# Designing a minibinder for a Vibrio maritimus fatty acid desaturase

The target is a fatty acid desaturase from Vibrio maritimus, possibly a single domain of it.

Target sequence: MKRVSAYRIEKARLQQTMANAKDRIFKLPNAEQIQTTLEQELQQLLAKLTEYDEVRSQLIDSAKSSVKEKYELALLRVKLEQLDISLKEQKKRWNAMVSNPRLAIA

Starting binder sequence: MSEEQLEVVDRAMQLLNELMSFTMEQMAAAMAREGSEETEERRAKLARRFERYARAMEALKAYLRRLEEEEEEEAEES

The predicted pose of the binder on its target:
């Protein structure tokens, strides 16, 4: 129970950090430094997922709860749908902006 | 999939969304400037950056699909 609260607090802190970075872009010429810092954090997270995959393979024979598995499978499917929708929206906005600058909306 | 993996996925997805939005804001600003060779080079750089993030999102999607297949296979065996 406490881990869910800590997760929400950490997620909110990350969201606020990114929002503050956006505000600084309008006022600072250092947008490239902000982008590079975010890219480095992303690379660390992606590497962590690869590490989890290796550890998970070693532990797969010990997991036995069918109720937990059904819940986790439902969460995975929601995340997949969220990723698909988000990626399609971002590509659509990018293509529209590049094709006609007057249609670009911030 | 553990709570820790879910947390890492959520953070990665959030970062990718922010990086793509940030890149679009930079692209909009670069396109609003009147033409120069520097502006064209910057637009090309931003396009390559956006494409890199889009491929990373596809890779994250593929990672989750693999986990989905493994979880379905385990549920069927039990």
């Amino acid at each position: 129970m406490k881990r869910v609260s800590a997760y929400r607090i950490e997620k909110a802190r990350l969201q606020q950090t990114m929002a503050n970075a956006k505000d600084r872009i309008f006022k600072l010429p250092n947008a490239e430094q902000i982008q590079t810092t975010l890219e480095q954090e992303l690379q660390q997270l992606l590497a962590k997922l690869t590490e989890y995959d290796e550890v998970r393979s070693q532990l797969i024979d010990s997991a036995k709860s069918s109720v937990k598995e059904k819940y986790e499978l439902a969460l995975l499917r929601v995340k997949l749908e969220q990723l698909d929708i988000s990626l399609k929206e971002q590509k659509k906005r990018w293509n529209a902006m590049v094709s006609n600058p007057r249609l670009a909306i911030a | 999939m553990s709570e820790e993996q879910l947390e890492v996925v959520d953070r990665a997805m959030q970062l990718l969304n922010e990086l793509m939005s940030f890149t679009m804001e930079q692209m909009a600003a670069a396109m609003a400037r009147e033409g120069s060779e520097e502006t064209e080079e910057r637009r090309a750089k931003l396009a390559r950056r956006f494409e890199r993030y889009a491929r990373a999102m596809e890779a994250l999607k593929a990672y989750l699909r693999r986990l989905e297949e493994e979880e379905e296979e385990e549920a069927e065996e039990s």

All structures and binding effects here are computed estimates that experiments would have to confirm.

## The middle of the binder's first helix and its partner helix

Step 1 changes the binder's L to Q at position 16 and E to Q at position 18. L16 rests against target L42, while E18 only grazes target K22. Given these mutations, the variant is expected to bind about as well as the parent sequence, here the starting design, which is kept. Q16 still reaches L42, perhaps standing in for leucine, and Q18 finds no steady partner.

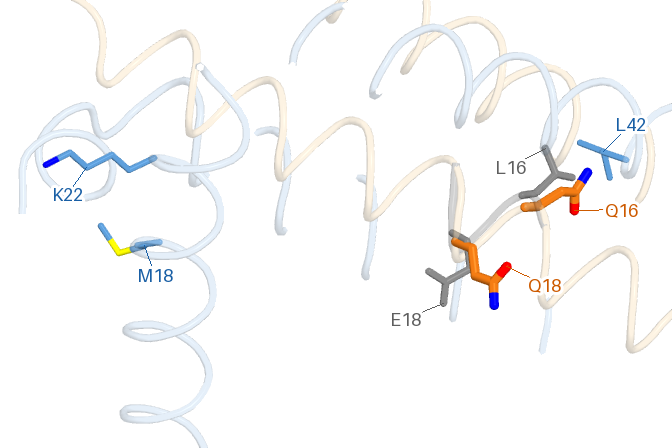
L to Q at 16 and E to Q at 18 (old side chains gray, new orange), with target M18, K22 and L42 in blue. Here and below, any dashes link polar atoms that lie close in one sampled model; the text goes by what most predictions agree on, which may be fewer bonds.

Step 2 changes E to L at position 68, where the glutamate touches target L73, R77 and L80 and forms a salt bridge with R77. Should the binder carry this mutation, its predicted affinity holds roughly steady, and the parent stays. L68 lies against target L76 and R77, so nonpolar contact may offset the lost charge pair.

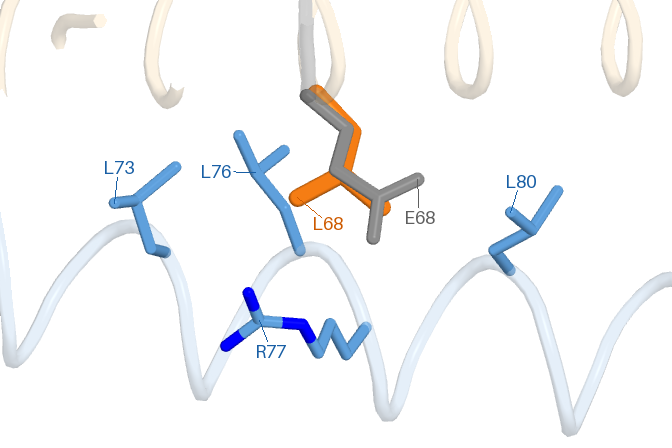
E to L at 68, with target L73, L76, R77 and L80.

Step 3 changes N to L at position 17 and L to F at position 60. N17 hydrogen bonds to target S86 and, through a backbone bond, to Q90; L60 touches target L83. If the binder undergoes both mutations, the complex is predicted to form far less readily, and they are dropped. No reliable binding geometry emerges. Lost polar bonding or a crowded ring could be responsible.

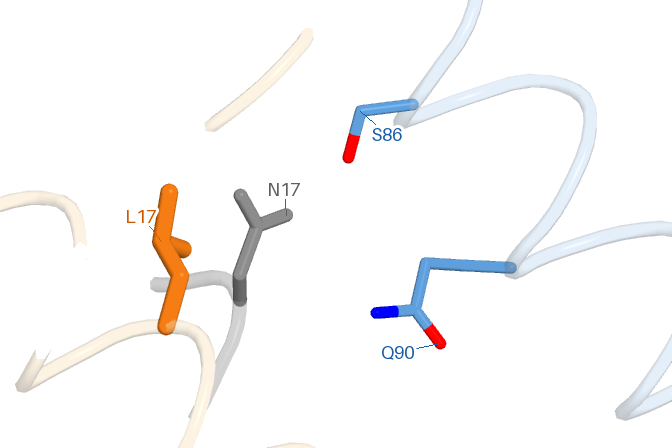
N to L at 17, overlaid on the parent's pose, with target S86 and Q90.

Step 4 changes M to Q at position 13, which lies against target Q82 and L83. When this mutation is introduced, modelled binding is essentially unchanged, so the parent remains. Q13 keeps the L83 contact and hydrogen bonds to target K79, suggesting that this partly polar patch accepts either chemistry.

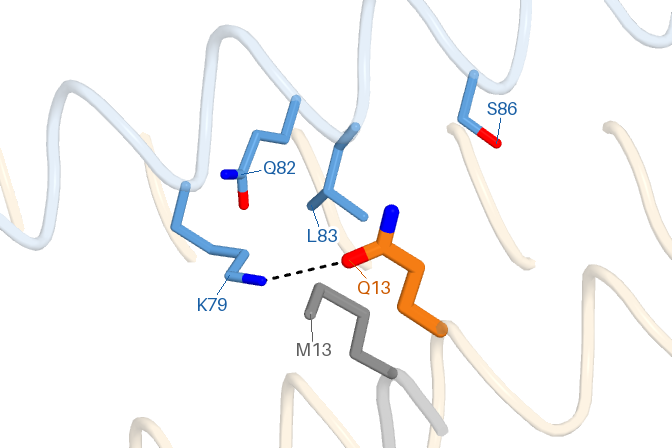
M to Q at 13, with target K79, Q82, L83 and S86.

## The second helix and the interface margins

Step 5 changes Y to E at position 63. The tyrosine covers target L49 and D53 and hydrogen bonds to the L49 backbone. Calculations indicate that the mutation disfavors complex formation, and it is discarded. The variant's placement is uncertain, but glutamate plausibly costs the ring's packing while bringing a negative charge toward D53.

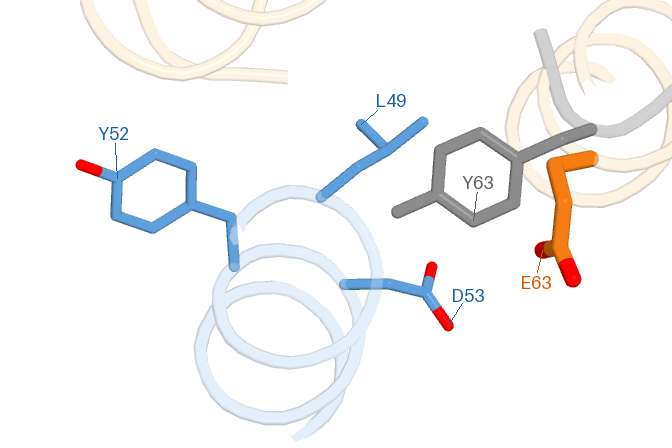
Y to E at 63, with target L49, Y52 and D53.

Step 6 changes E to P at position 74, which touches target I60 and sits near the like charge of target E69. Given this proline, the variant is expected to roughly equal the parent sequence, which stays. P74 makes no lasting target contact. Proline disrupts helices, but probably does little harm so near the chain's end.

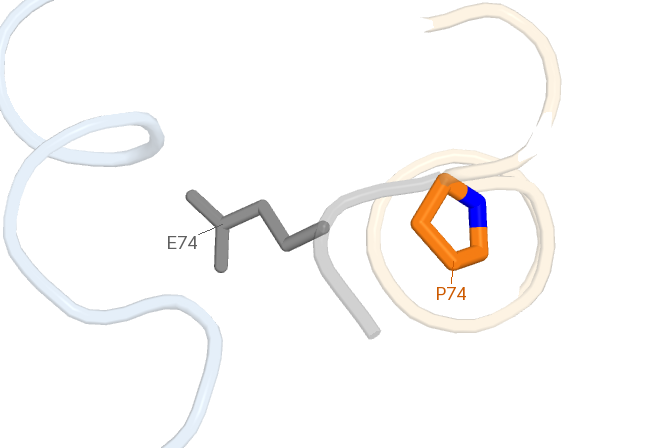
E to P at 74, with the old binder overlaid on the new pose and no target residue close enough to draw.

Step 7 changes S to V at position 21, whose serine hydrogen bonds to target Q90. Should the binder carry valine, its computed affinity barely moves, and serine is retained. V21 merely brushes target T17 and Q90, while binder N17 gains a hydrogen bond to Q90. The serine's bond looks dispensable, since it also vanishes in several other neutral variants.

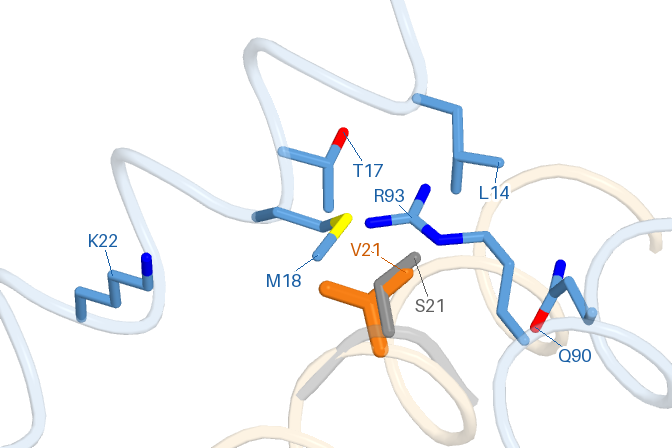
S to V at 21, with target L14, T17, M18, K22, Q90 and R93.

Step 8 changes L to Y at position 64 and E to D at position 71. L64 nestles against target K79, L80 and L83; E71 pairs with target R56 near the like-charged E72. If the binder undergoes both mutations, the complex is expected to form less readily, and neither is kept. The model cannot place the variant confidently. Tyrosine may fit the leucine site poorly, or the shorter aspartate may miss R56.

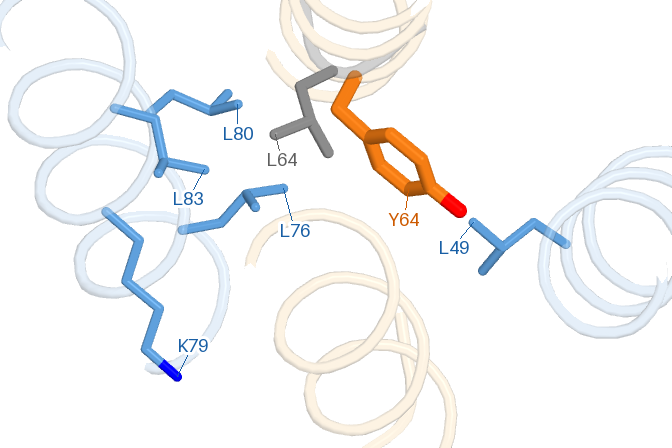
L to Y at 64, with target L49, L76, K79, L80 and L83.

## Along the first helix and across to the second

Step 9 changes E to N at position 7, which leans on target Y7. When asparagine is introduced, predicted binding is left much as it was, and the parent stands. N7 has no persistent partner, so the original contact probably contributes little.

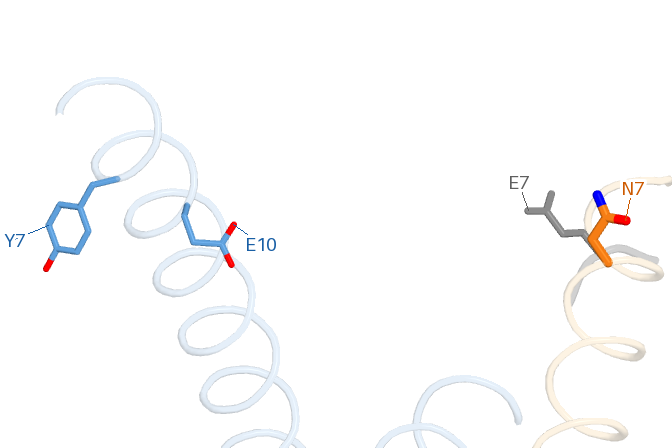
E to N at 7, with target Y7 and E10.

Step 10 changes L to F at position 15, which meets target E41, L42 and L45. Calculations indicate that the mutation is about neutral toward complex formation, and it is not adopted. F15 touches target L38, E41 and L45, apparently trading one leucine neighbor for another.

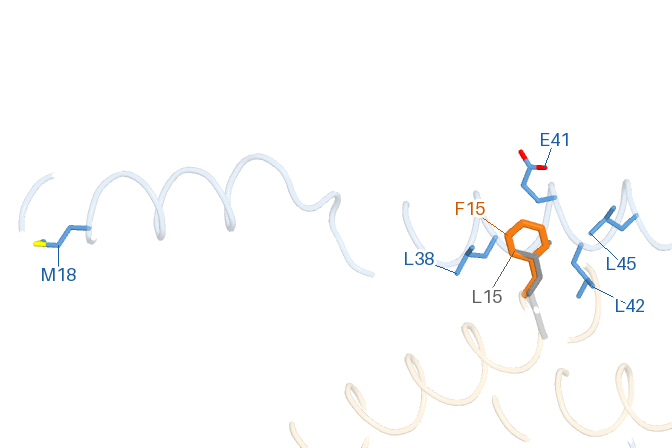
L to F at 15, with target M18, L38, E41, L42 and L45.

Step 11 changes L to Q at position 19 and R to F at position 66. L19 sits among target Q35, L38, E39 and L42, and R66 forms a salt bridge with target D53. Given both mutations, the variant is expected to fall short of the parent sequence in binding, and is set aside. No dependable pose is found. The loss could reflect a polar group among leucines, the missing salt bridge, or both.

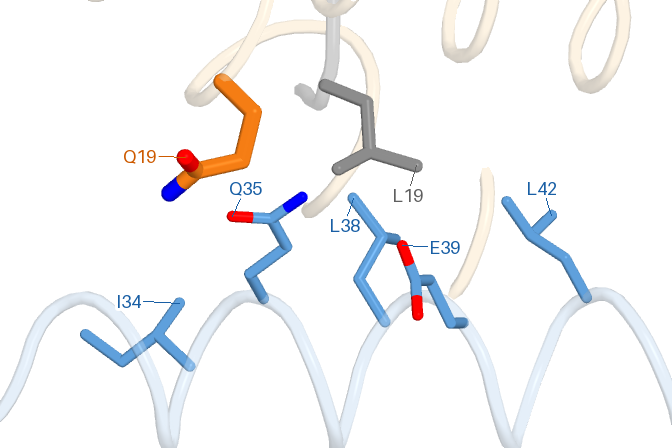
L to Q at 19, with target I34, Q35, L38, E39 and L42.

Step 12 changes L to M at position 6 and R to K at position 42. L6 touches target L75, and R42 pairs with target E32. Should the binder carry both, its predicted affinity stays about level, so the parent continues. M6 keeps L75 and adds target K79; K42 keeps the salt bridge and adds target F26. Each preserves the old chemistry, which likely explains the tolerance.

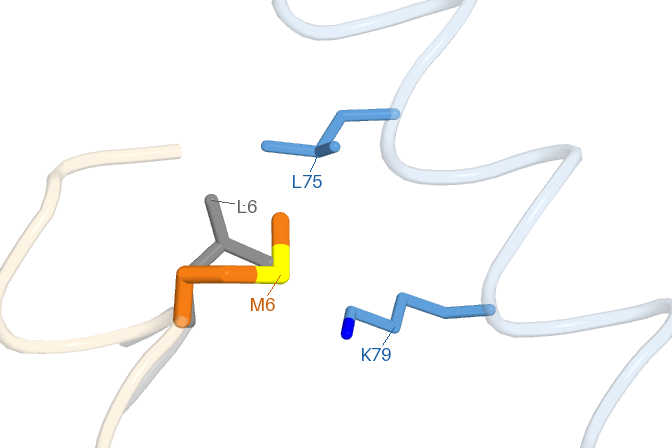
L to M at 6, with target L75 and K79.

## The target's leucine-rich face and the region around Q35

Step 13 changes L to A at position 64 and R to Y at position 65. Both original residues touch target L80, and L64 also meets K79 and L83. If the binder undergoes these mutations, the complex is predicted to form less readily, and the parent is retained. The pose is unresolved. Together with step 8, this suggests that position 64 needs leucine's shape, although a second mutation clouds each comparison.

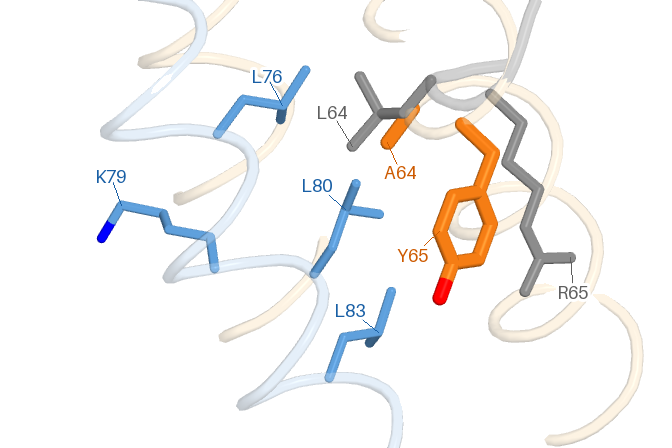
L to A at 64 and R to Y at 65, with target L76, K79, L80 and L83.

Step 14 changes Y to E at position 53 and K to S at position 61. Y53 hydrogen bonds to target Q35 and E39; K61 touches target L83 and forms a salt bridge with D84. When both mutations are introduced, modelled binding is weakened, and they are rejected. No trustworthy geometry results. The new glutamate may repel E39, and serine cannot replace the salt bridge.

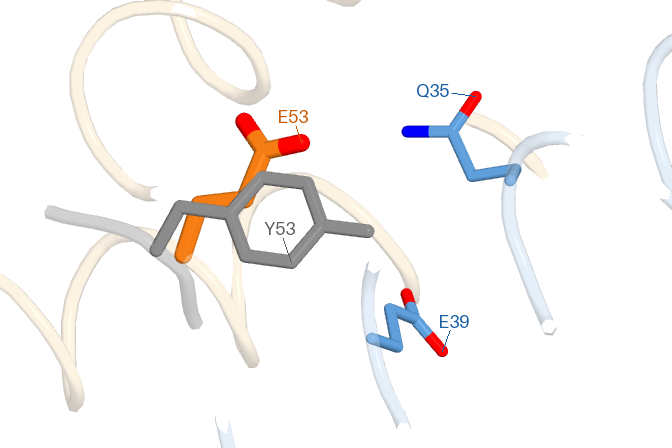
Y to E at 53, overlaid on the parent's pose, with target Q35 and E39.

Step 15 changes E to L at position 18, where glutamate makes only glancing contact with target K22. Calculations indicate that this mutation strongly favors complex formation, and the variant becomes the parent sequence. L18 lies against K22 and the pose shifts: binder M1 gains target E69 and L73, and binder E3 pairs with target K68, while the hydrogen bonds from binder N17 and S21 to target S86 and Q90 are lost. Since glutamine here brought no gain in step 1, nonpolar packing probably matters more than simply removing the charge.

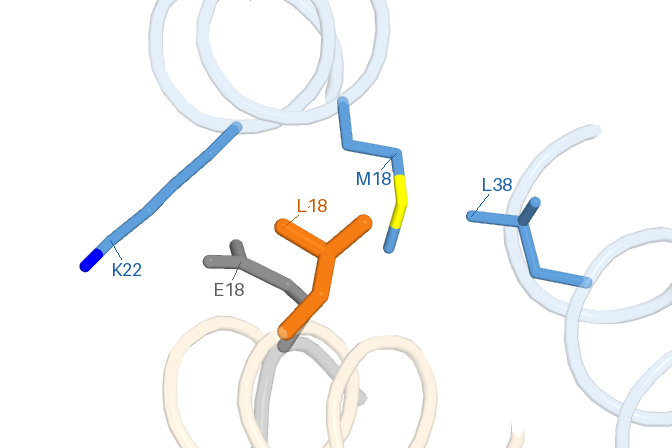
E to L at 18, with target M18, K22 and L38.

Step 16 changes L to F at position 46 and E to K at position 68. In the new parent, L46 rests on target W94, while E68 touches target L73 and pairs with R77. Given these mutations, the variant is expected to bind less well than its parent, and is dropped. The pose moves again, F46 scarcely reaches W94, and K68 lies along target L73, L76 and L80. Leucine at 68 lost the salt bridge harmlessly in the earlier pose, so a positive charge near R77 or the poorer W94 contact is a likelier cause.

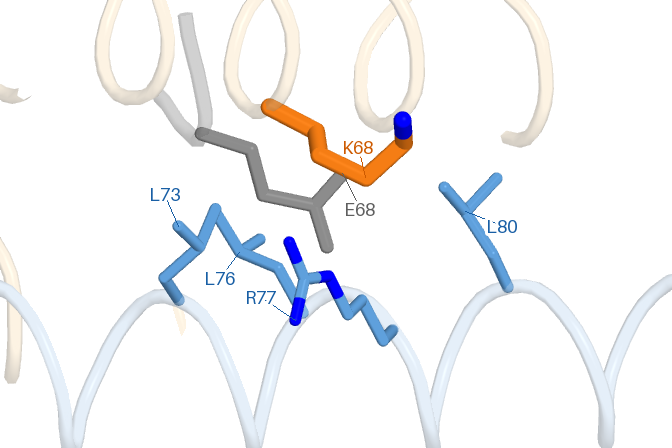
E to K at 68, with target L73, L76, R77 and L80.

Step 17 changes A to I at position 28 and Y to N at position 53. A28 lightly touches target M97 and A104, and Y53 still hydrogen bonds to target Q35 and E39. Should the binder carry both mutations, its affinity is predicted to rise, and this variant becomes the parent. I28 has no steady target contact and N53 only skims target L87, so their own contacts do not explain the gain. Elsewhere, binder L16 regains target L42 and binder M20 meets target S86, hinting at a resettled interface. Neither mutation can be credited alone, but the tyrosine's bonds appear dispensable in this setting.

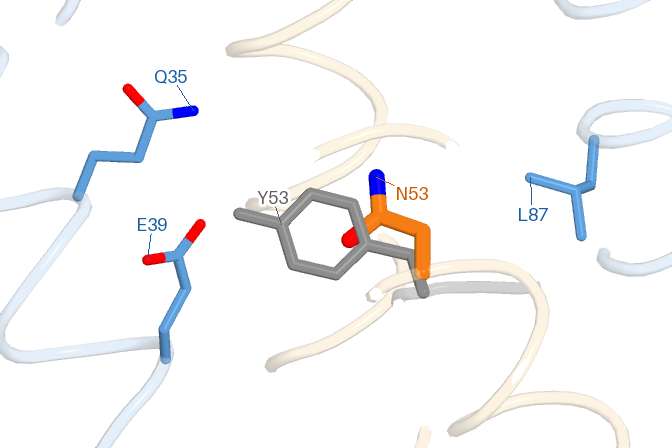
Y to N at 53, with target Q35, E39 and L87.

Step 18 changes L to H at position 18 and L to D at position 64. L18 now packs against target I25 and L38, and L64 against target L73, L76, R77 and L80. If the binder undergoes both mutations, the complex is expected to form less readily, so the leucines stay. H18 touches target M18 instead. D64 keeps L80 and forms a salt bridge with R77, but loses L73 and L76. The new charge pair seemingly cannot repay the nonpolar packing lost at the two sites.

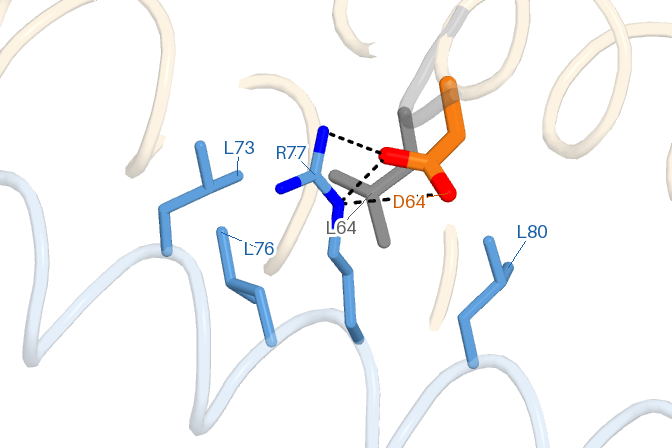
L to D at 64, with target L73, L76, R77 and L80.

Step 19 changes L to R at position 15 and M to L at position 20. L15 touches target M18, E41 and L42; M20 touches target L83, S86 and L87, with a backbone hydrogen bond to Q90. When these mutations are introduced, computed binding is essentially unchanged, and the parent is kept. R15 lies along target L38 and L42 and pairs with E41, while L20 retains L87 and the Q90 bond. As with phenylalanine earlier, position 15 seems to accept a large side chain that can cover neighboring leucines.

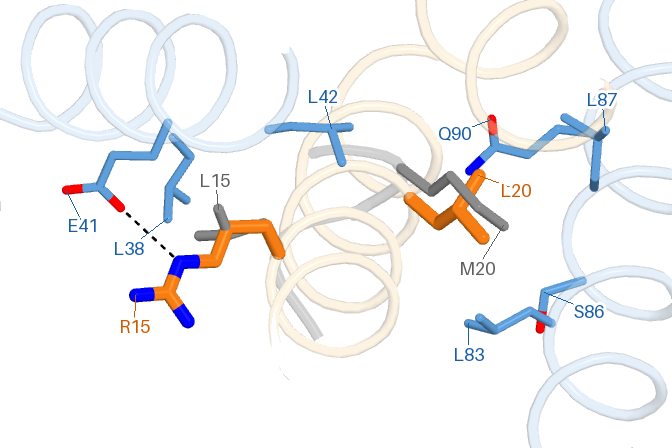
L to R at 15 and M to L at 20, with target L38, E41, L42, L83, S86, L87 and Q90.

## What the target asks of a binder

The best design comes from step 17 and carries E to L at position 18, A to I at position 28 and Y to N at position 53. It is predicted to bind far better than the starting design, with a confidently modelled interface.

Final binder sequence: MSEEQLEVVDRAMQLLNLLMSFTMEQMIAAMAREGSEETEERRAKLARRFERNARAMEALKAYLRRLEEEEEEEAEES

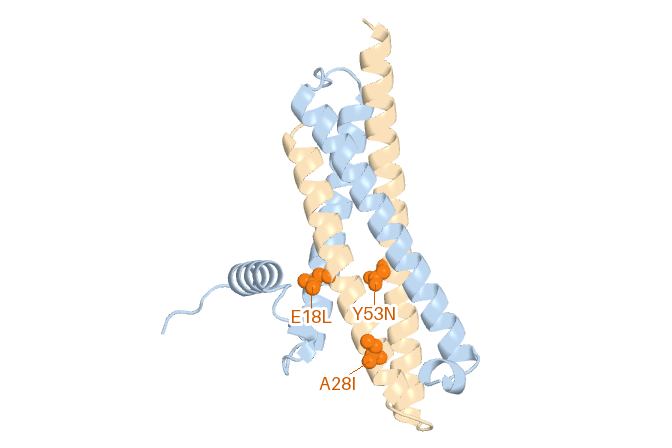
The final complex, with the target pale blue, the binder pale orange and side chains that differ from the start as orange spheres.

The predictions favor nonpolar side chains against the target's leucine-rich helices. The clearest case is leucine at binder position 18, beside target I25 and L38. Tyrosine at 63, over target L49 and D53, is also supported by a single mutation. Paired mutations suggest keeping leucine at 64, against target L73, L76 and L80, and at 19, against target L38 and L42. With the same uncertainty, they favor retaining binder N17, L46 and L60, and the salt bridges from binder K61 and R66 to target D84 and D53.

Binder positions 7, 13, 15, 21 and 74 appear tolerant of the replacements tried, and position 53 can be a small, neutral asparagine alongside isoleucine at 28. The predictions argue against acidic residues at 63 and possibly 53, near the target's own acids. More tentatively, they disfavor a positive charge at 68, near target R77, and giving up leucine at 18 or 64 for a polar contact.